The starting design is a 69-residue minibinder with three helices, modelled against a DUF1569 domain-containing protein from Mucilaginibacter.

Target sequence: MKSLYNVTDNHELLARLNNITPATQPQWGKMNAAQMLAHCQVPLQIGFGELQLKRMFLGYIFGSMAKKKLMSNAPFDKNLPTFNQALIKHQPDFEVEKEKLSAYIKRLATGGPEGITKRPHPFFGPLSTHEWDQLQYKHLNHHLEQFGV

Starting binder: SPVRDFLIRLLHAVTGPAEIALLRTMIREVEKVARENAGLSDEEVEALEMDTVISLSVNFAMNADFLSQ

The predicted pose of the binder on its target:
Amino acid sequence: MKSLYNVTDNHELLARLNNITPATQPQWGKMNAAQMLAHCQVPLQIGFGELQLKRMFLGYIFGSMAKKKLMSNAPFDKNLPTFNQALIKHQPDFEVEKEKLSAYIKRLATGGPEGITKRPHPFFGPLSTHEWDQLQYKHLNHHLEQFGV
Amino acid sequence: SPVRDFLIRLLHAVTGPAEIALLRTMIREVEKVARENAGLSDEEVEALEMDTVISLSVNFAMNADFLSQ
């Protein structure tokens, strides 16, 4: 429904991001705001082809089924056990990471689908530019909701 | 467990040592991700349903720190 290639939808997501401060507390999970901002850049780096990762073993087993579930309208199941996110061990600089994440998000709209890697996602496997868009939106929205915005 | 049963059925025609080793590796990796990334207890891992594994796989792919690989 929403698309990060769309300038209006992209700007709305950036406006939500701008409501986060260094003191904003997560509603769940263990990342602070700066760590979340750094974490959110990795899937965008993969989608732009800036970060190239080998296919993950479990992606060969479950990647297609997980992609199908991700592309469905089903919400994330909140009854699942708390996921242990790999914590960013460094203390990232909030303003630096916010600027970097904002630039990646803006680049999705300015570059459009043609800016997206042709390489497979390391877990999900091959994705269309539409599927990359939905993946990136759902991931960013998940973490913005995590921080109450 | 239901996840182990699924993997065994997927590799039902497994007939050689290499195929058996692959099956064992697949089971170990699923259970490792469930314990380490989703924080499931041994009892929770044994009771895993396939729909739960698929949901955990989505959450893992969305939230994993790929930089630690």
């Amino acid at each position: 429904m929403k698309s990060l290639y769309n300038v209006t939808d992209n700007h709305e997501l950036l406006a939500r991001l701008n409501n986060i401060t260094p003191a904003t507390q997560p509603q769940w999970g263990k990342m602070n705001a700066a760590q979340m901002l750094a974490h959110c850049q990795v899937p965008l780096q993969i989608g732009f082809g800036e970060l190239q990762l080998k296919r993950m073993f479990l992606g060969y087993i479950f990647g297609s089924m997980a992609k199908k579930k991700l592309m469905s309208n089903a919400p994330f199941d909140k009854n699942l056990p708390t996921f242990n996110q790999a914590l960013i061990k460094h203390q990232p600089d909030f303003e630096v990471e916010k600027e970097k994440l904002s630039a990646y998000i803006k680049r999705l709209a300015t570059g459009g689908p043609e800016g997206i890697t042709k390489r497979p996602h390391p877990f999900f496997g091959p994705l269309s530019t539409h599927e990359w868009d939905q993946l990136q939106y759902k991931h960013l929205n998940h973490h913005l909701e995590q921080f109450g915005v | 467990s239901p996840v182990r049963d699924f993997l065994i059925r997927l590799l039902h025609a497994v007939t050689g040592p290499a195929e058996i080793a692959l099956l064992r590796t697949m089971i170990r990796e699923v259970e490792k991700v469930a314990r380490e990334n989703a924080g499931l207890s041994d009892e929770e891992v044994e009771a895993l349903e396939m729909d739960t594994v698929i949901s955990l796989s989505v959450n893992f792919a969305m939230n994993a720190d790929f930089l630690s690989q």

The binder's third helix supplies most of the interface, lying against the target's Leu70, Phe76, Phe123 and Phe124, while its second helix covers the target's Phe57 to Phe62 stretch. All structures and binding outcomes here are computed, not measured. Each design modifies the best design so far, and substitutions are always in the binder.

Is the design with Leu7→Arg, Ala61→Val and Asn63→Ala predicted to bind more tightly than the start? Leu7, in the first helix, grazes the target's Ile61. In the third helix, Ala61 meets the target's Phe123 and Phe124, and Asn63 hydrogen-bonds to its His143.

Prediction: No, modelled binding is weaker, and no reliable pose emerges. Crowding at position 61 or the lost hydrogen bond could contribute, but the substitutions cannot be separated.

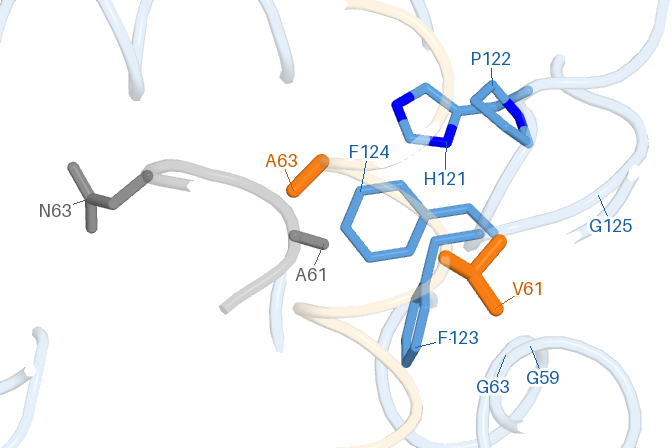
Asn63→Ala and Ala61→Val laid onto the earlier pose near target Pro122, Phe123 and Phe124, with old side chains gray, new ones orange and target residues blue. Only one of the repeated predictions is pictured each time, with dashes for its possible hydrogen bonds; a bond that most other predictions lack is treated as absent in the text.

Is the binder improved by Asn63→Asp alone? This alters the hydrogen-bonding partner of the target's His143.

Prediction: It appears so, and Asp63 is carried forward. It touches the target's Phe83 instead, while the binder's Met50 and Ala64 gain contacts with the target's Met65 and Val42. A carboxylate may suit the nearby histidines, though these contacts do not establish that.

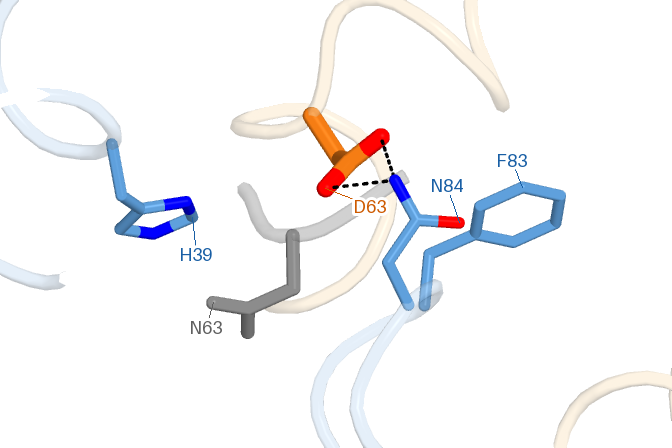
Asn63→Asp near target His39, Phe83 and Asn84, with the old binder laid onto the new pose.

Is the Phe66→Leu design expected to be worse at binding? Phe66, in the binder's tail, nestles against the target's Met56, Phe83 and Phe123.

Prediction: Yes, much worse, with no dependable pose. Leucine probably fills this greasy patch less well than an aromatic ring.

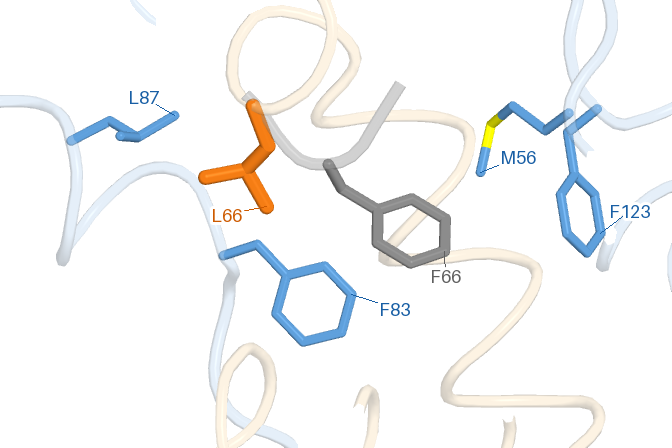
Phe66→Leu beside target Met56, Phe83 and Phe123.

With Leu56→Phe, Val58→Leu and Gln69→Met, which way would predicted binding move? In the third helix, Leu56 touches the target's Leu80 and Pro81, and Val58 its Ala66 and Phe76. Terminal Gln69 brushes the target's Phe83.

Prediction: Sharply downward, most likely, and the placement becomes uncertain. The larger helix side chains may not fit, though neither is tested alone.

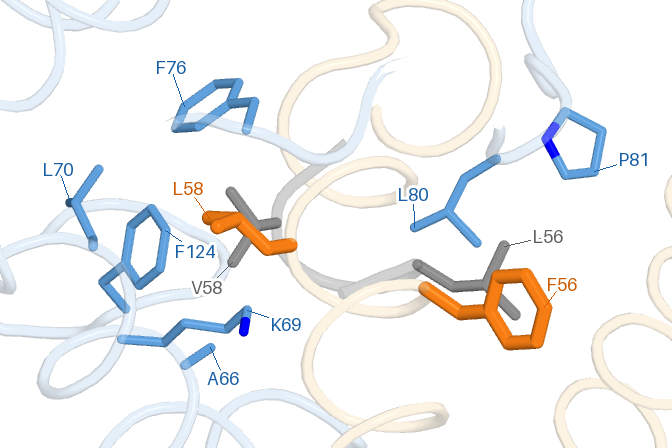
Val58→Leu and Leu56→Phe among target Ala66, Phe76, Leu80 and Pro81.

Say we introduce Asp65→Leu, where the tail rests on the target's Phe83. Gain, loss or no real change?

Prediction: A large loss, without a trustworthy pose. Despite its aromatic neighbor, this position may need a polar or charged group.

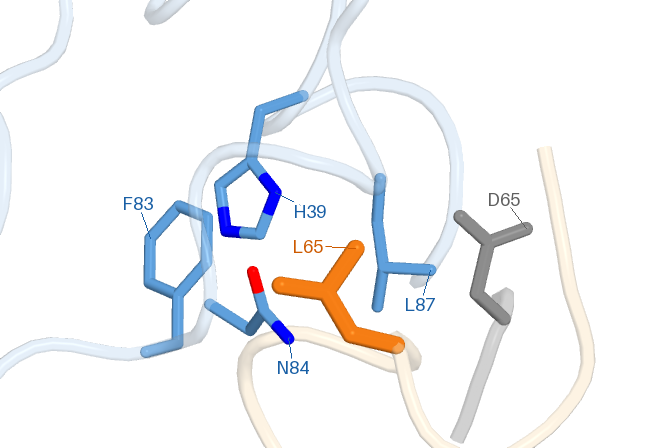
Asp65→Leu near target Phe83, Asn84 and Leu87.

Is Asp65→Asn, at that same contact with the target's Phe83, expected to tighten binding?

Prediction: No, computed binding is weaker. Asn65 only skims the target's Leu87, and the binder's Asp63 also loses the target's Phe83. Asparagine keeps aspartate's shape, so the negative charge probably matters.

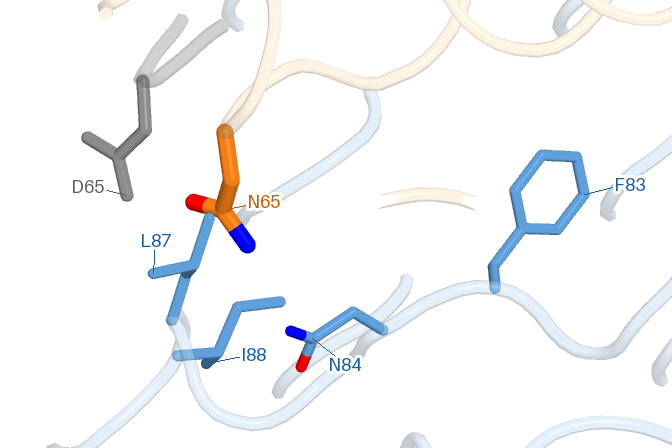
Asp65→Asn near target Phe83, Asn84 and Leu87.

Is the binder improved by Ala64→Arg? Ala64 sits just past the third helix, against the target's Val42.

Prediction: It appears not; modelled binding worsens greatly and no clear pose forms. A long, charged side chain is probably hard to accommodate here.

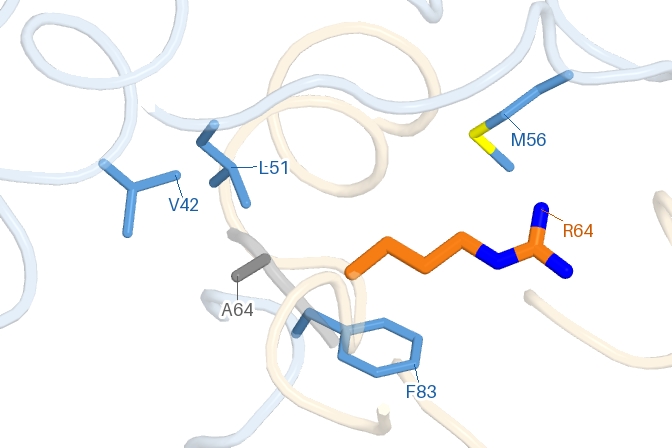
Ala64→Arg laid onto the earlier pose near target Val42, Met56 and Phe83.

Is the design with Thr52→Val, Met62→Leu and Ala64→Gly predicted to be worse at binding? In the third helix, Thr52 grazes the target's Leu80, and Met62 reaches into a pocket including its Leu70, Phe76, Phe124, Leu135 and His139. Ala64 touches the target's Val42.

Prediction: No, it is far better, and all three substitutions are carried forward. Val52 rests against the target's Leu80, Leu62 keeps much of the pocket, and Gly64 lightly meets the target's Phe83. The pose shifts, bringing the binder's Phe6, Leu10 and Val14 onto the target's Ile61, Phe62 and Phe57. Better hydrophobic burial may explain the gain, but no single substitution can be credited.

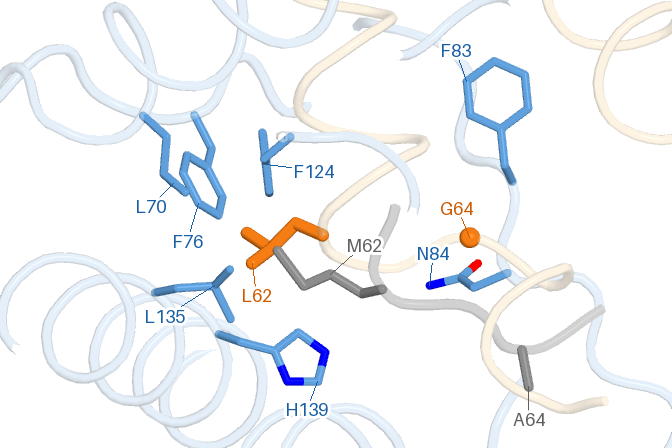
Met62→Leu and Ala64→Gly near target Leu70, Phe76, Phe83, Leu135 and His139.

If this design acquires Phe60→Leu, which way would computed binding move? Phe60, in the third helix, contacts the target's Met56, Phe83 and Phe123.

Prediction: Probably nowhere, so Phe60 stays. Leucine loses Met56 but keeps both target rings, and the binder's Asn59 gains a hydrogen bond to the backbone of the target's Pro81. A smaller hydrophobic side chain seems sufficient.

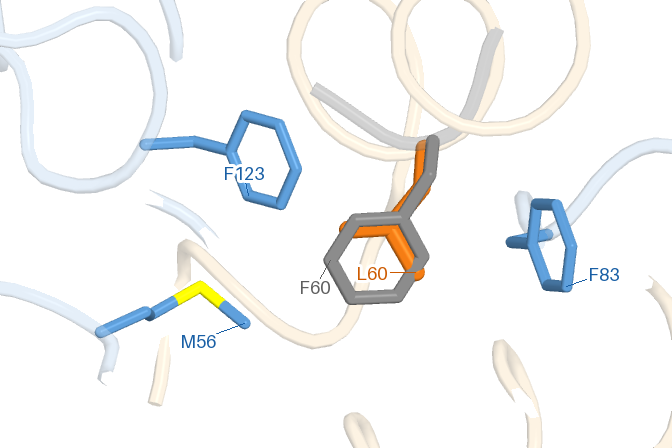
Phe60→Leu beside target Met56, Phe83 and Phe123.

Say we combine Leu10→Met, Glu19→Leu and Phe66→Arg. Gain, loss or no real change? Leu10, in the first helix, covers the target's Phe57, Ile61 and Phe62. Glu19, in the second, hydrogen-bonds to the target backbone at Phe57 and Leu58. Phe66 now touches the target's Met56 and Pro122.

Prediction: A large loss, with no settled pose. Leucine cannot make those side-chain hydrogen bonds, and arginine brings charge to a nonpolar patch; either could be responsible.

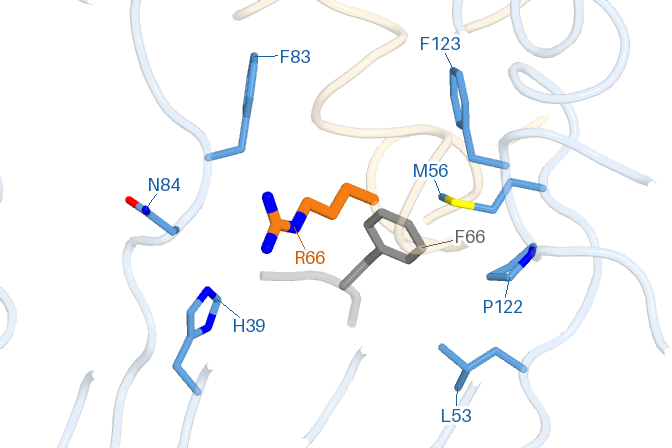
Phe66→Arg laid onto the earlier pose near target Met56, Pro122 and Phe123.

Is the Leu10→Ile design predicted to bind more tightly? It replaces the leucine on the target's Phe57, Ile61 and Phe62.

Prediction: No, modelled binding is essentially unchanged, and Leu10 stays. Isoleucine gives up Phe57 but retains the other two, apparently preserving enough hydrophobic cover.

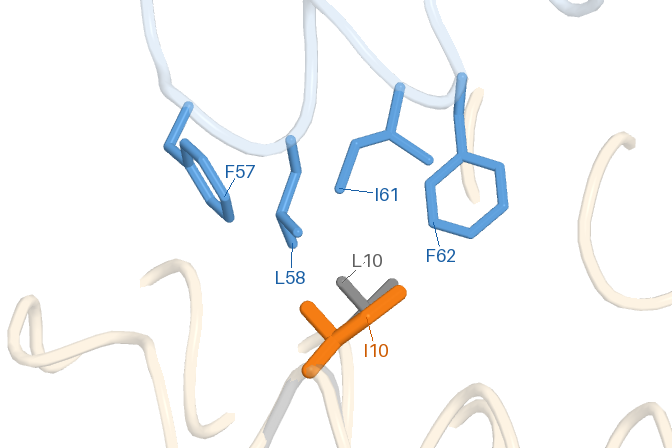
Leu10→Ile beside target Phe57, Ile61 and Phe62.

Is the binder improved by Leu7→Asp? In the shifted pose, Leu7 leans on the target's Phe62.

Prediction: It appears not; computed binding worsens. Asp7 finds no lasting partner, and the binder's Leu10 also loses the target's Phe62. Charge probably disrupts this hydrophobic cluster.

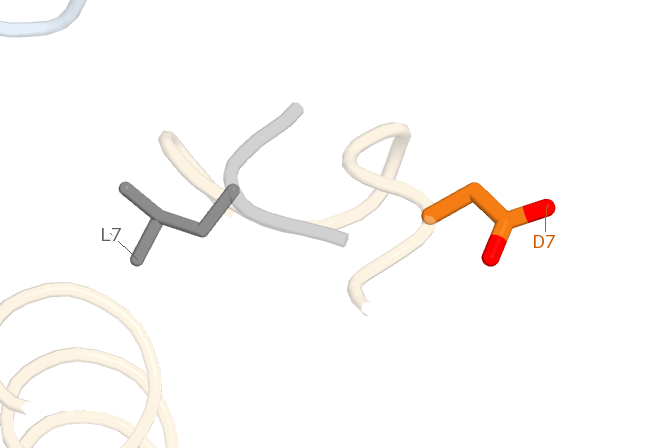
Leu7→Asp with the old binder laid onto the new pose and no target residue close enough to draw.

Is the design with Leu22→Arg, Leu23→Asn and Asp63→Leu expected to be worse at binding? Both second-helix leucines touch the target's Leu58, and Leu22 also reaches its Phe83 and Phe123. Asp63 now hydrogen-bonds to the target's His39, Asn84, His139 and His143.

Prediction: Yes, far worse, and no convincing pose is found. Polar groups replace hydrophobic contacts while a hydrogen-bond network is removed, so the cause may be shared.

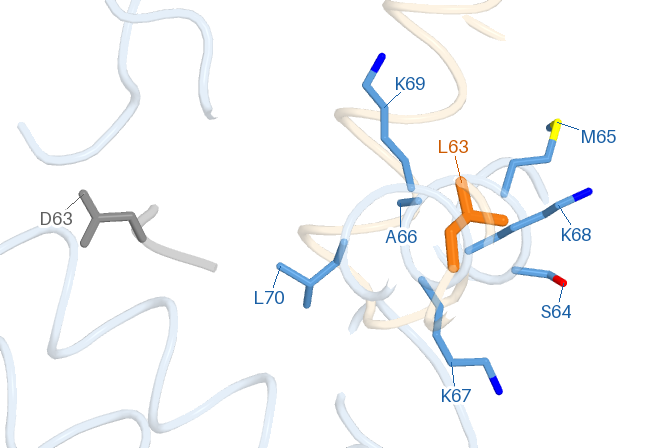
Asp63→Leu laid onto the earlier pose near target Met65, Ala66, Lys69 and Leu70.

With Leu23→Val, Glu29→Ile and Asp65→Glu, which way would predicted binding move? In the second helix, Leu23 touches the target's Leu58 and Glu29 its Pro81. Asp65 now hydrogen-bonds to the target backbone at Phe83, Gln85 and Ala86.

Prediction: It most likely stays flat, and none is kept. Val23 and Ile29 hold the same partners, and Glu65 preserves the bonds to the target's Gln85 and Ala86. This fits a preference for an acid at position 65.

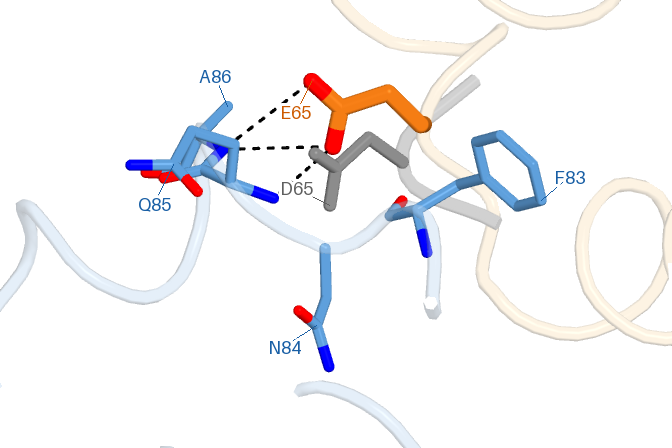
Asp65→Glu beside target Phe83, Asn84, Gln85 and Ala86.

Say we introduce Phe6→Thr, Glu19→Phe and Asp65→Ser. Gain, loss or no real change? Phe6, in the first helix, lies on the target's Ile61 and Phe62, while Glu19 and Asp65 each hydrogen-bond to target backbone.

Prediction: A large loss. Thr6 has no stable contact, and Phe19 and Ser65 merely touch the target's Phe83. Losing a ring and both acidic anchors probably hurts, in unknown proportions.

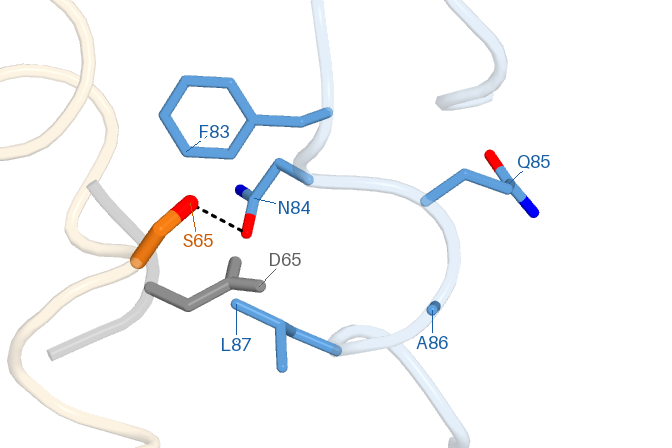
Asp65→Ser beside target Phe83, Gln85 and Ala86.

Is the design with Glu36→Asp, Leu62→Met and Gly64→Ser expected to bind more tightly? Glu36, in the second helix, has no persistent target contact. Leu62 fills the pocket at the target's Leu70, Phe76, Leu135 and His139, and Gly64 brushes its Phe83.

Prediction: No, computed binding is essentially unchanged, and none is kept. Asp36 and Ser64 behave like their predecessors, while Met62 adds the target's Phe124 and Lys138. The pocket seems to accept either hydrophobic residue, so Leu62 is unlikely to explain the earlier gain alone.

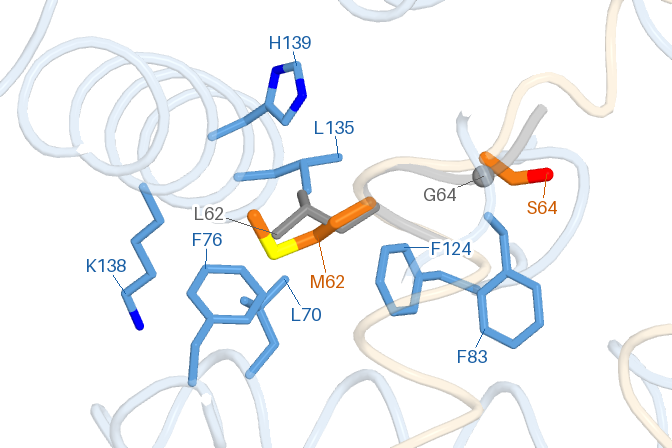
Leu62→Met and Gly64→Ser near target Leu70, Phe76, Phe83, Phe124 and His139.

Is the binder improved by Phe66→Trp, where the tail meets the target's Met56 and Pro122?

Prediction: It appears not; little changes, and Phe66 stays. Tryptophan also reaches the target's Val42, Ile46, Leu53 and Phe123. Its aromatic character probably suits the site, but the contacts do not explain why wider coverage brings no gain.

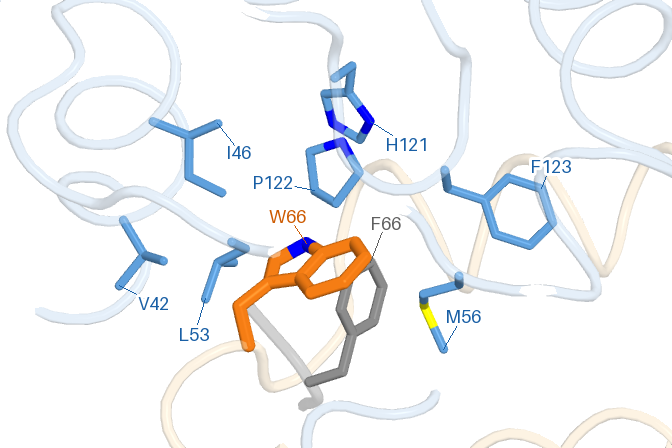
Phe66→Trp among target Val42, Ile46, Leu53, Met56, Pro122 and Phe123.

The best design overall carries Thr52→Val, Met62→Leu, Asn63→Asp and Ala64→Gly. It is predicted to bind far better than the start, with a confidently modelled interface.

Final binder: SPVRDFLIRLLHAVTGPAEIALLRTMIREVEKVARENAGLSDEEVEALEMDVVISLSVNFALDGDFLSQ

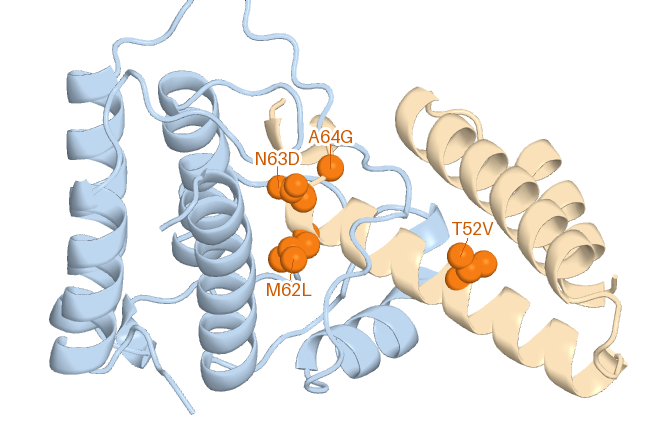
The final complex, with the target pale blue, the binder pale orange and side chains that differ from the start as orange spheres.

For this target, the predictions favor broad hydrophobic contact held by acidic anchors. Binder positions 6, 7 and 10 suit nonpolar side chains over the target's Phe57, Ile61 and Phe62. On the third helix, the favored pattern is valine at 52 against the target's Leu80, phenylalanine or leucine at 60, and leucine or methionine at 62. Position 64 suits a small residue, and 66 an aromatic ring.

The favored anchors are the binder's Asp63 among the target's histidines, Asp or Glu at 65 against the target's Gln85 and Ala86 backbone, and probably Glu19 against its Phe57 and Leu58 backbone, although Glu19 is never changed alone. The predictions argue against neutralizing these acids, placing charge at 7, arginine at 64 or leucine at 66. Extra bulk at 56, 58 and 61 is also suspect, though that evidence comes only from combined substitutions.